# Antibody variants against an anti-sigma factor antagonist

This site on an anti-sigma factor antagonist from Pseudomonadota asks a binder to meet two kinds of chemistry at once. Its helices expose leucines and phenylalanines with arginines among them, while the adjoining loops present acidic side chains and backbone groups. An antibody Fv has to cover the nonpolar surface while leaving the nearby charges either paired or solvated.

The structures and binding effects described here all come from computation, not experiment.

Target sequence: MSIELEAFPRDGMTVVVVKGEIDGSSAPKLQEKILPLLQNDSALVLDLGAVSYMSSAGLRMLLLLYRHAASHNGRVAIAGLAESIRDTMEITGFLKFFTVANSVDEALQTLKKG

Starting Fv: VH: QVQLQESGPGLVKPSETLSLTCTVSGFSVSSYDLHWVRQAPGKGLEWLGVIYARGSTDYNTPFTSRLTISVDTSKNQFSLKLSSVTAADTAVYYCARSKYGYFDHWGQGTLVTVSS VL: EIVLTQSPDFQSVTPKEKVTITCRASQSVVLLLHWYQQKPDQSPKLLIKHISTLASGIPSRFSGSGSGTDFTLTINSLEAEDAATYYCQQSMELPLTFGQGTKLEIK

Numbering is sequential along each chain and follows no antibody scheme. Binder residues are labelled VH or VL. Each design is made from and compared with the baseline, the best design up to that point.

## CDR-L1 and CDR-L3 at the helical face

The first design, VL V30E, is predicted to bind more weakly than the starting Fv. VL Val30, in CDR-L1, rests against target Tyr66, Arg67 and Phe97. The glutamate variant cannot be placed reliably on the target, so its contacts are unknown. A carboxylate is probably a poor match for the aromatic rings, even with an arginine close by. Valine stays.

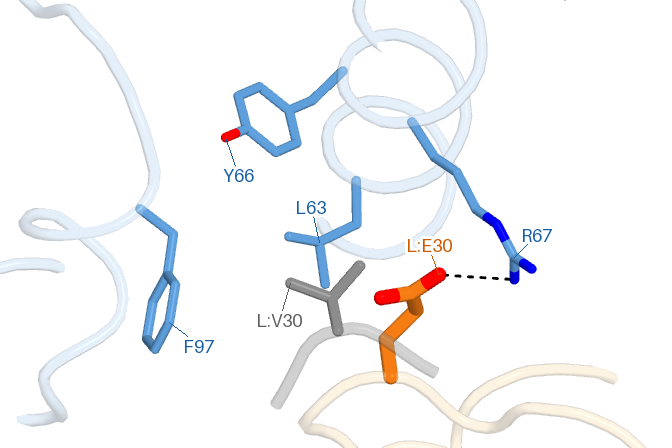
VL V30E beside target Leu63, Tyr66, Arg67 and Phe97, with the old side chain in gray, the new one in orange and target residues in blue. Dashes in these pictures mark polar contacts in a single prediction; the text counts only contacts that most of the models share.

In CDR-L3, VL M92D is predicted to be deleterious. VL Met92 lies against target Leu63, Leu64 and Arg67, whereas the aspartate design yields no dependable model of the complex. A likely explanation is that the short, charged side chain would have to shed water beside the leucines while offering them little nonpolar surface. The baseline is unchanged.

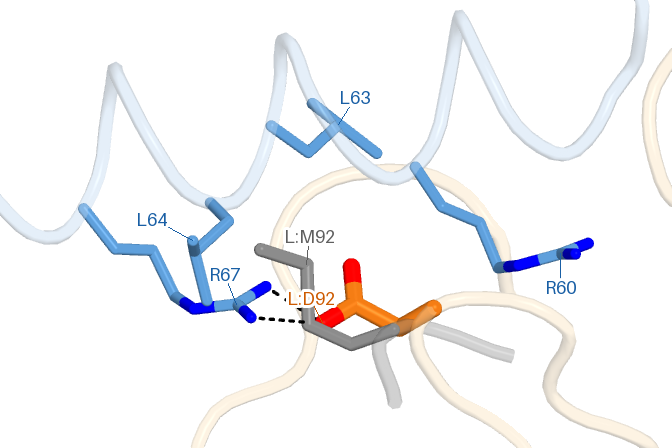
VL M92D with target Arg60, Leu63, Leu64 and Arg67.

## CDR-H2 at the acidic loop

With VH Y52D, predicted binding is much stronger. The ring of VH Tyr52 leans on target Gly24 and Ala57. Aspartate instead forms a hydrogen bond to the backbone of target Gly24, and VH Ser56 gains contact with the same glycine. Having no side chain, glycine leaves its backbone accessible, and removing the bulky ring may let CDR-H2 settle against it more comfortably. This design becomes the baseline.

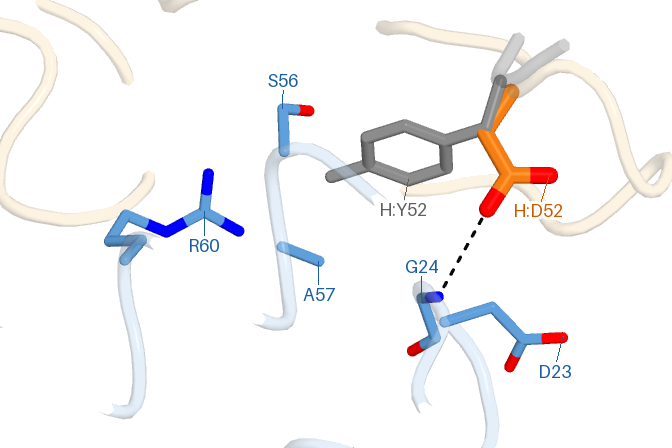
VH Y52D with target Asp23, Gly24, Ser56, Ala57 and Arg60.

VH S56E is predicted to be harmful. In the baseline, VH Ser56 touches target Gly24 and hydrogen-bonds to the backbone of target Ser25, but glutamate finds no lasting partner. The bond from VH Asp52 to target Gly24 also disappears, as does the contact between VL His50 and target Phe94. Another negative charge may be unwelcome near VH Asp52 and the loop bearing target Glu21 and Asp23. Serine is retained.

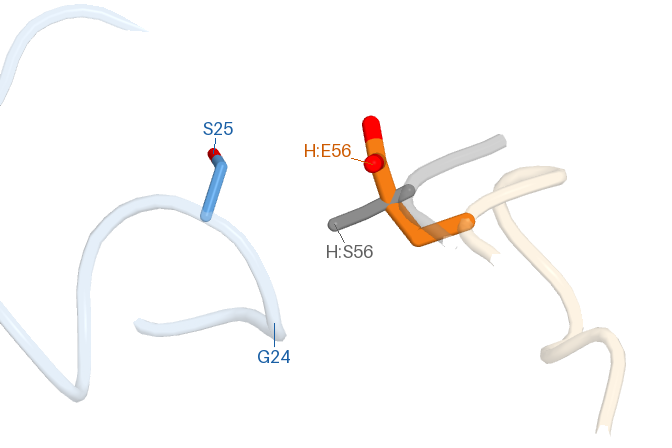
VH S56E with target Gly24 and Ser25.

The VH R54W design is predicted to bind far more weakly. VH Arg54 forms a salt bridge with target Glu21 and lies against target Tyr53. No trustworthy binding arrangement emerges with tryptophan. An indole can meet an aromatic ring but cannot pair charges with a carboxylate, so the lost positive charge, perhaps compounded by rigid bulk, is a plausible cause. The change is dropped.

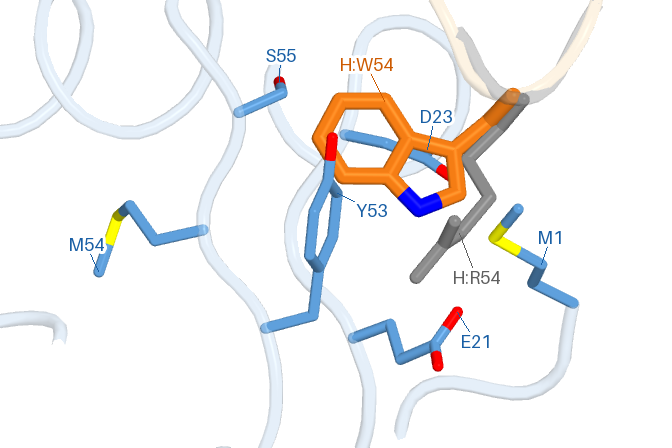
VH R54W, with the variant superimposed on the earlier design's pose, near target Glu21, Asp23 and Tyr53.

At the same position, VH R54Y is predicted to be damaging. Tyrosine touches target Asp23 in place of the arginine's partners, Glu21 and Tyr53. The disturbance spreads: VH Asp52 and VH Ser56 lose their contacts with target Gly24, and VL Leu94 parts from target Arg60. The two aromatic replacements together suggest that a ring cannot stand in for a positive charge facing this acidic loop. VH Arg54 stays.

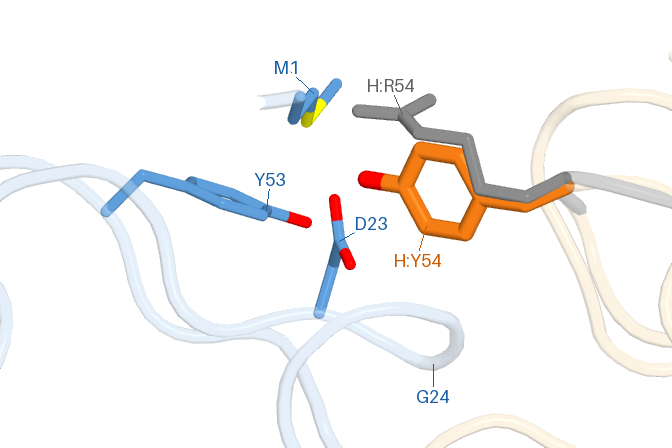
VH R54Y, with the old binder superimposed on the new pose, near target Asp23, Gly24 and Tyr53.

## CDR-H3 and CDR-L3 on the helices

Predicted binding is weaker with VH Y100W, in CDR-H3. VH Tyr100 sits against target Thr88 and Thr92. Tryptophan keeps both and also reaches target Ser56 and Leu59, so the contacts do not account for the result. The larger ring may fit with some strain, or the tyrosine hydroxyl may suit these partly polar surroundings. The baseline keeps tyrosine.

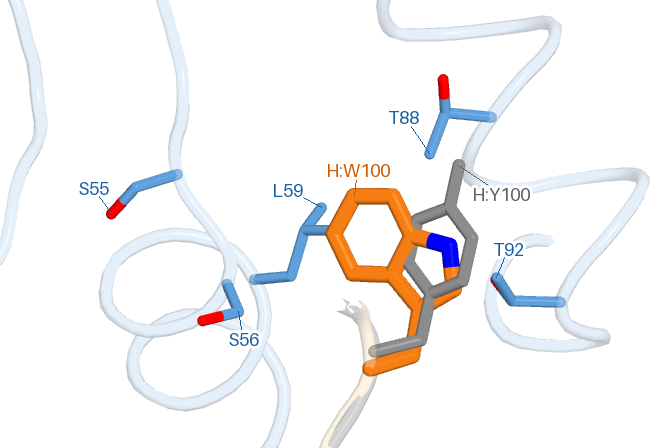
VH Y100W with target Ser55, Ser56, Leu59, Thr88 and Thr92.

VL M92L is predicted to be highly advantageous. Leucine meets target Leu63, Leu64 and Arg67, just as methionine does, so no new partner explains the gain. Its branched shape may fit the target leucines more snugly, and it has less flexibility to lose on binding. Read alongside the aspartate design, this points to a nonpolar position where shape also matters. The new baseline carries VH Y52D and VL M92L.

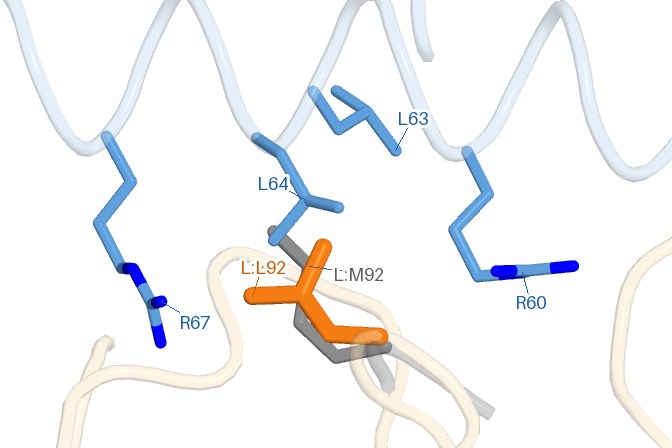
VL M92L with target Arg60, Leu63, Leu64 and Arg67.

## CDR-H2 and CDR-L3 around target Arg60

VH D52Y, which returns this position to its starting residue, is predicted to be deleterious. Tyrosine again lies against target Gly24 and Ala57 and now adds a hydrogen bond to target Arg60, while the aspartate's bond to the Gly24 backbone is lost. The small acidic residue is thus favored with either methionine or leucine at VL position 92, which suggests that fit against the loop counts for more than reaching additional residues. VH Asp52 is kept.

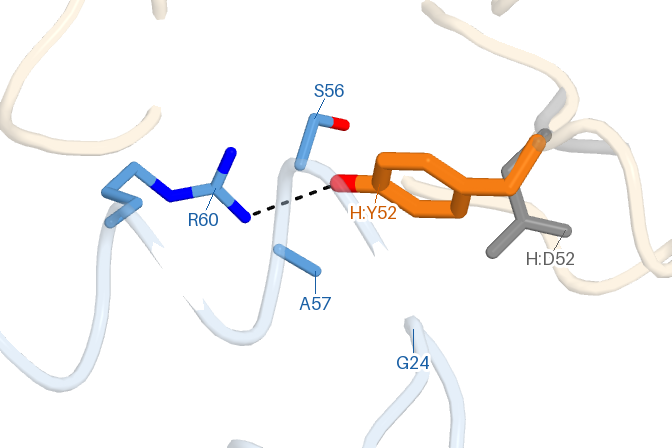
VH D52Y with target Gly24, Ser56, Ala57 and Arg60.

For VL S91Q, in CDR-L3, predicted binding is much weaker. Both serine and glutamine only graze target Arg60, leaving the large effect unexplained by target contacts. One possibility is that the longer side chain crowds the antibody's own loops and alters how they are presented. The baseline stands.

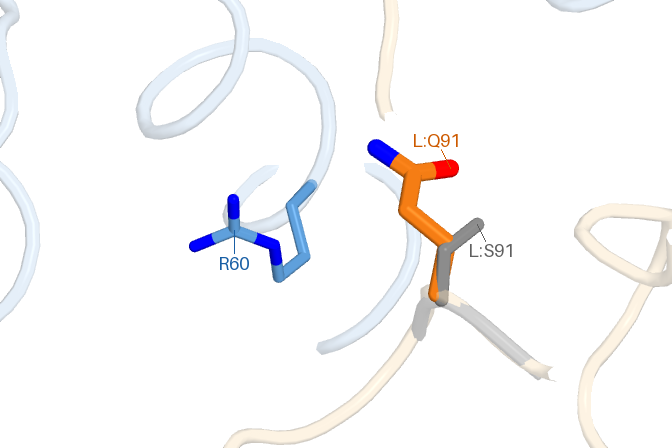
VL S91Q with target Arg60.

VL S91N introduces a shorter amide and is predicted to be harmful. Like serine, asparagine makes only marginal contact with target Arg60, so the interface again offers no direct reason. Both amides are larger than serine, consistent with limited room at this position. VL Ser91 is retained.

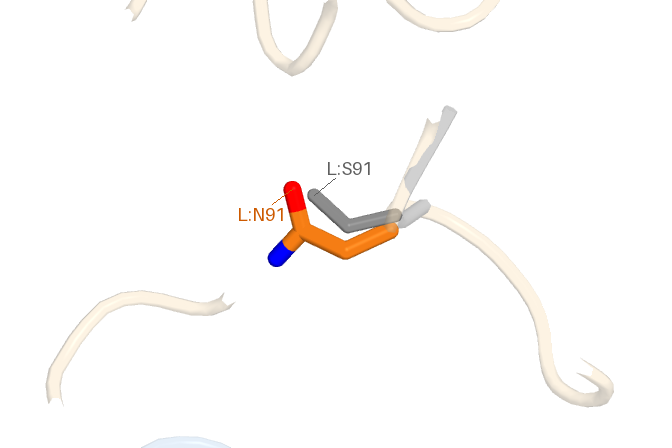
VL S91N, with no target residue near enough to be drawn.

## CDR-H2 and CDR-H1 at the target loops and adjoining helix

VH S56T is predicted to be neutral. Threonine preserves the serine's contact with target Gly24 and also rests against target Ser25. It keeps a small, uncharged hydroxyl side chain, and its extra methyl group appears to be accommodated without clear benefit. The baseline keeps serine.

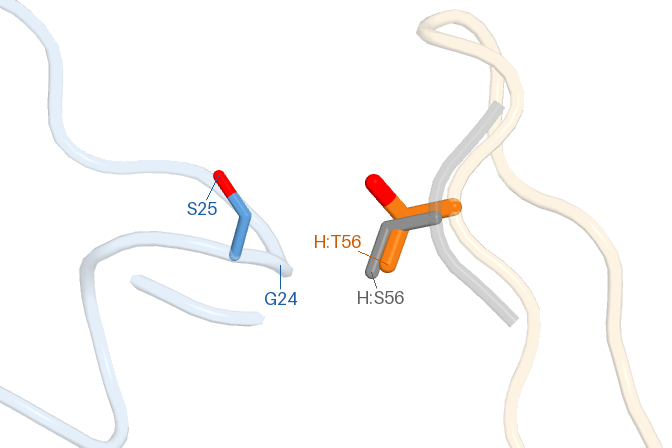
VH S56T with target Gly24 and Ser25.

The VH A53E design is predicted to bind more tightly. VH Ala53 has no persistent contact with the target, whereas glutamate extends far enough to hydrogen-bond to target Tyr53. Elsewhere, VH Tyr100 gains contact with target Leu59. The benefit plausibly comes from giving an unused position a polar partner, perhaps with better seating of CDR-H3. This change joins VH Y52D and VL M92L in the baseline.

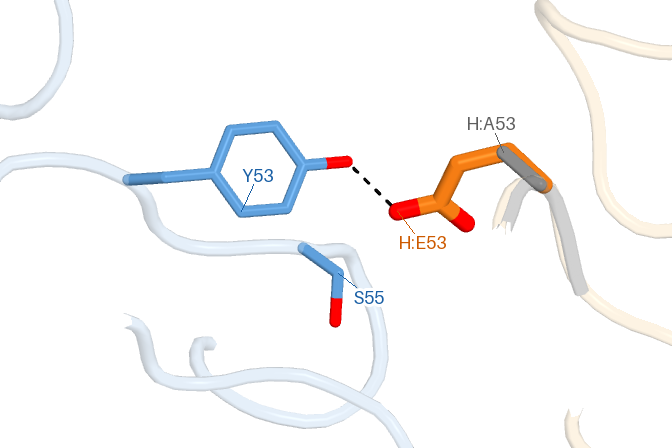
VH A53E with target Tyr53 and Ser55.

In CDR-H1, VH D33Q is predicted to be severely damaging. VH Asp33 hydrogen-bonds to target Ser56. With glutamine, the Fv is modelled in a different placement, where the new side chain merely brushes target Phe8 and Arg10. The short carboxylate may therefore help set the orientation of the antibody in a way that a longer, neutral amide does not. Aspartate stays.

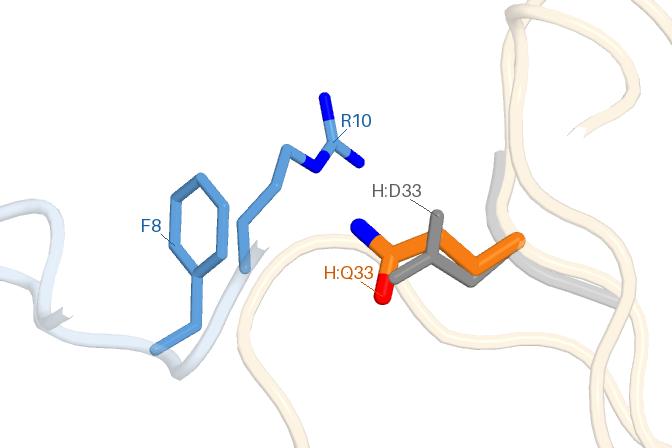
VH D33Q, with the old binder superimposed on the new pose, near target Phe8 and Arg10.

VH S56Y is predicted to be tolerated, with binding about level with the baseline. Tyrosine covers target Ser25 as well as the Gly24 that serine touches, while VH Asp52 loses its hydrogen bond to the Gly24 backbone. The gain and loss may offset each other. Since threonine and tyrosine are both accommodated, the glutamate result at this position more likely reflects charge than size. The change is not carried forward.

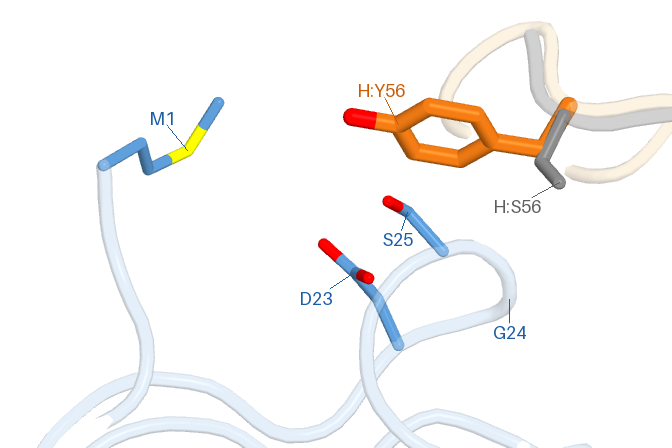
VH S56Y with target Met1, Asp23, Gly24 and Ser25.

## The whole interface

The best design of the series combines VH Y52D/A53E with VL M92L. It is predicted to bind far more tightly than the starting Fv, and its interface is modelled with confidence.

Final Fv: VH: QVQLQESGPGLVKPSETLSLTCTVSGFSVSSYDLHWVRQAPGKGLEWLGVIDERGSTDYNTPFTSRLTISVDTSKNQFSLKLSSVTAADTAVYYCARSKYGYFDHWGQGTLVTVSS VL: EIVLTQSPDFQSVTPKEKVTITCRASQSVVLLLHWYQQKPDQSPKLLIKHISTLASGIPSRFSGSGSGTDFTLTINSLEAEDAATYYCQQSLELPLTFGQGTKLEIK

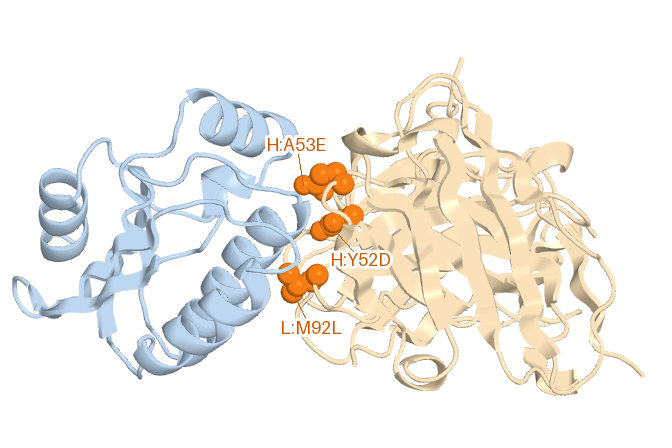
The whole final complex, with the target in pale blue, the binder in pale orange and the side chains that differ from the start as orange spheres.

On the helical face, the predictions favor aliphatic side chains from VL. VL Val30 meets target Tyr66 and Phe97, and VL Leu92, preferred to methionine, meets target Leu63, Leu64 and Arg67. The model also places VL Leu31 and Leu32 over target Leu63 and Phe94, and pairs VL Glu93 with target Arg67, although no design tests those positions.

Around the target loops, the predictions favor specific polar partners from VH: Asp33 for target Ser56, Asp52 for the backbone of target Gly24, and Glu53 for target Tyr53. Among these acids, VH Arg54 supplies a positive charge that pairs with target Glu21 and Asp23 in the final model. In CDR-H3, VH Tyr100 provides a moderately sized ring for target Leu59, Thr88 and Thr92, while VH position 56 accepts uncharged hydroxyl-bearing residues of quite different sizes.

The predictions argue against acids at VL positions 30 and 92 or VH position 56, aromatic rings at VH positions 52 and 54, and glutamine at VH position 33. They also disfavor enlarging VL Ser91 to an amide or VH Tyr100 to tryptophan. At this site, they reward matched charge and shape more reliably than added bulk.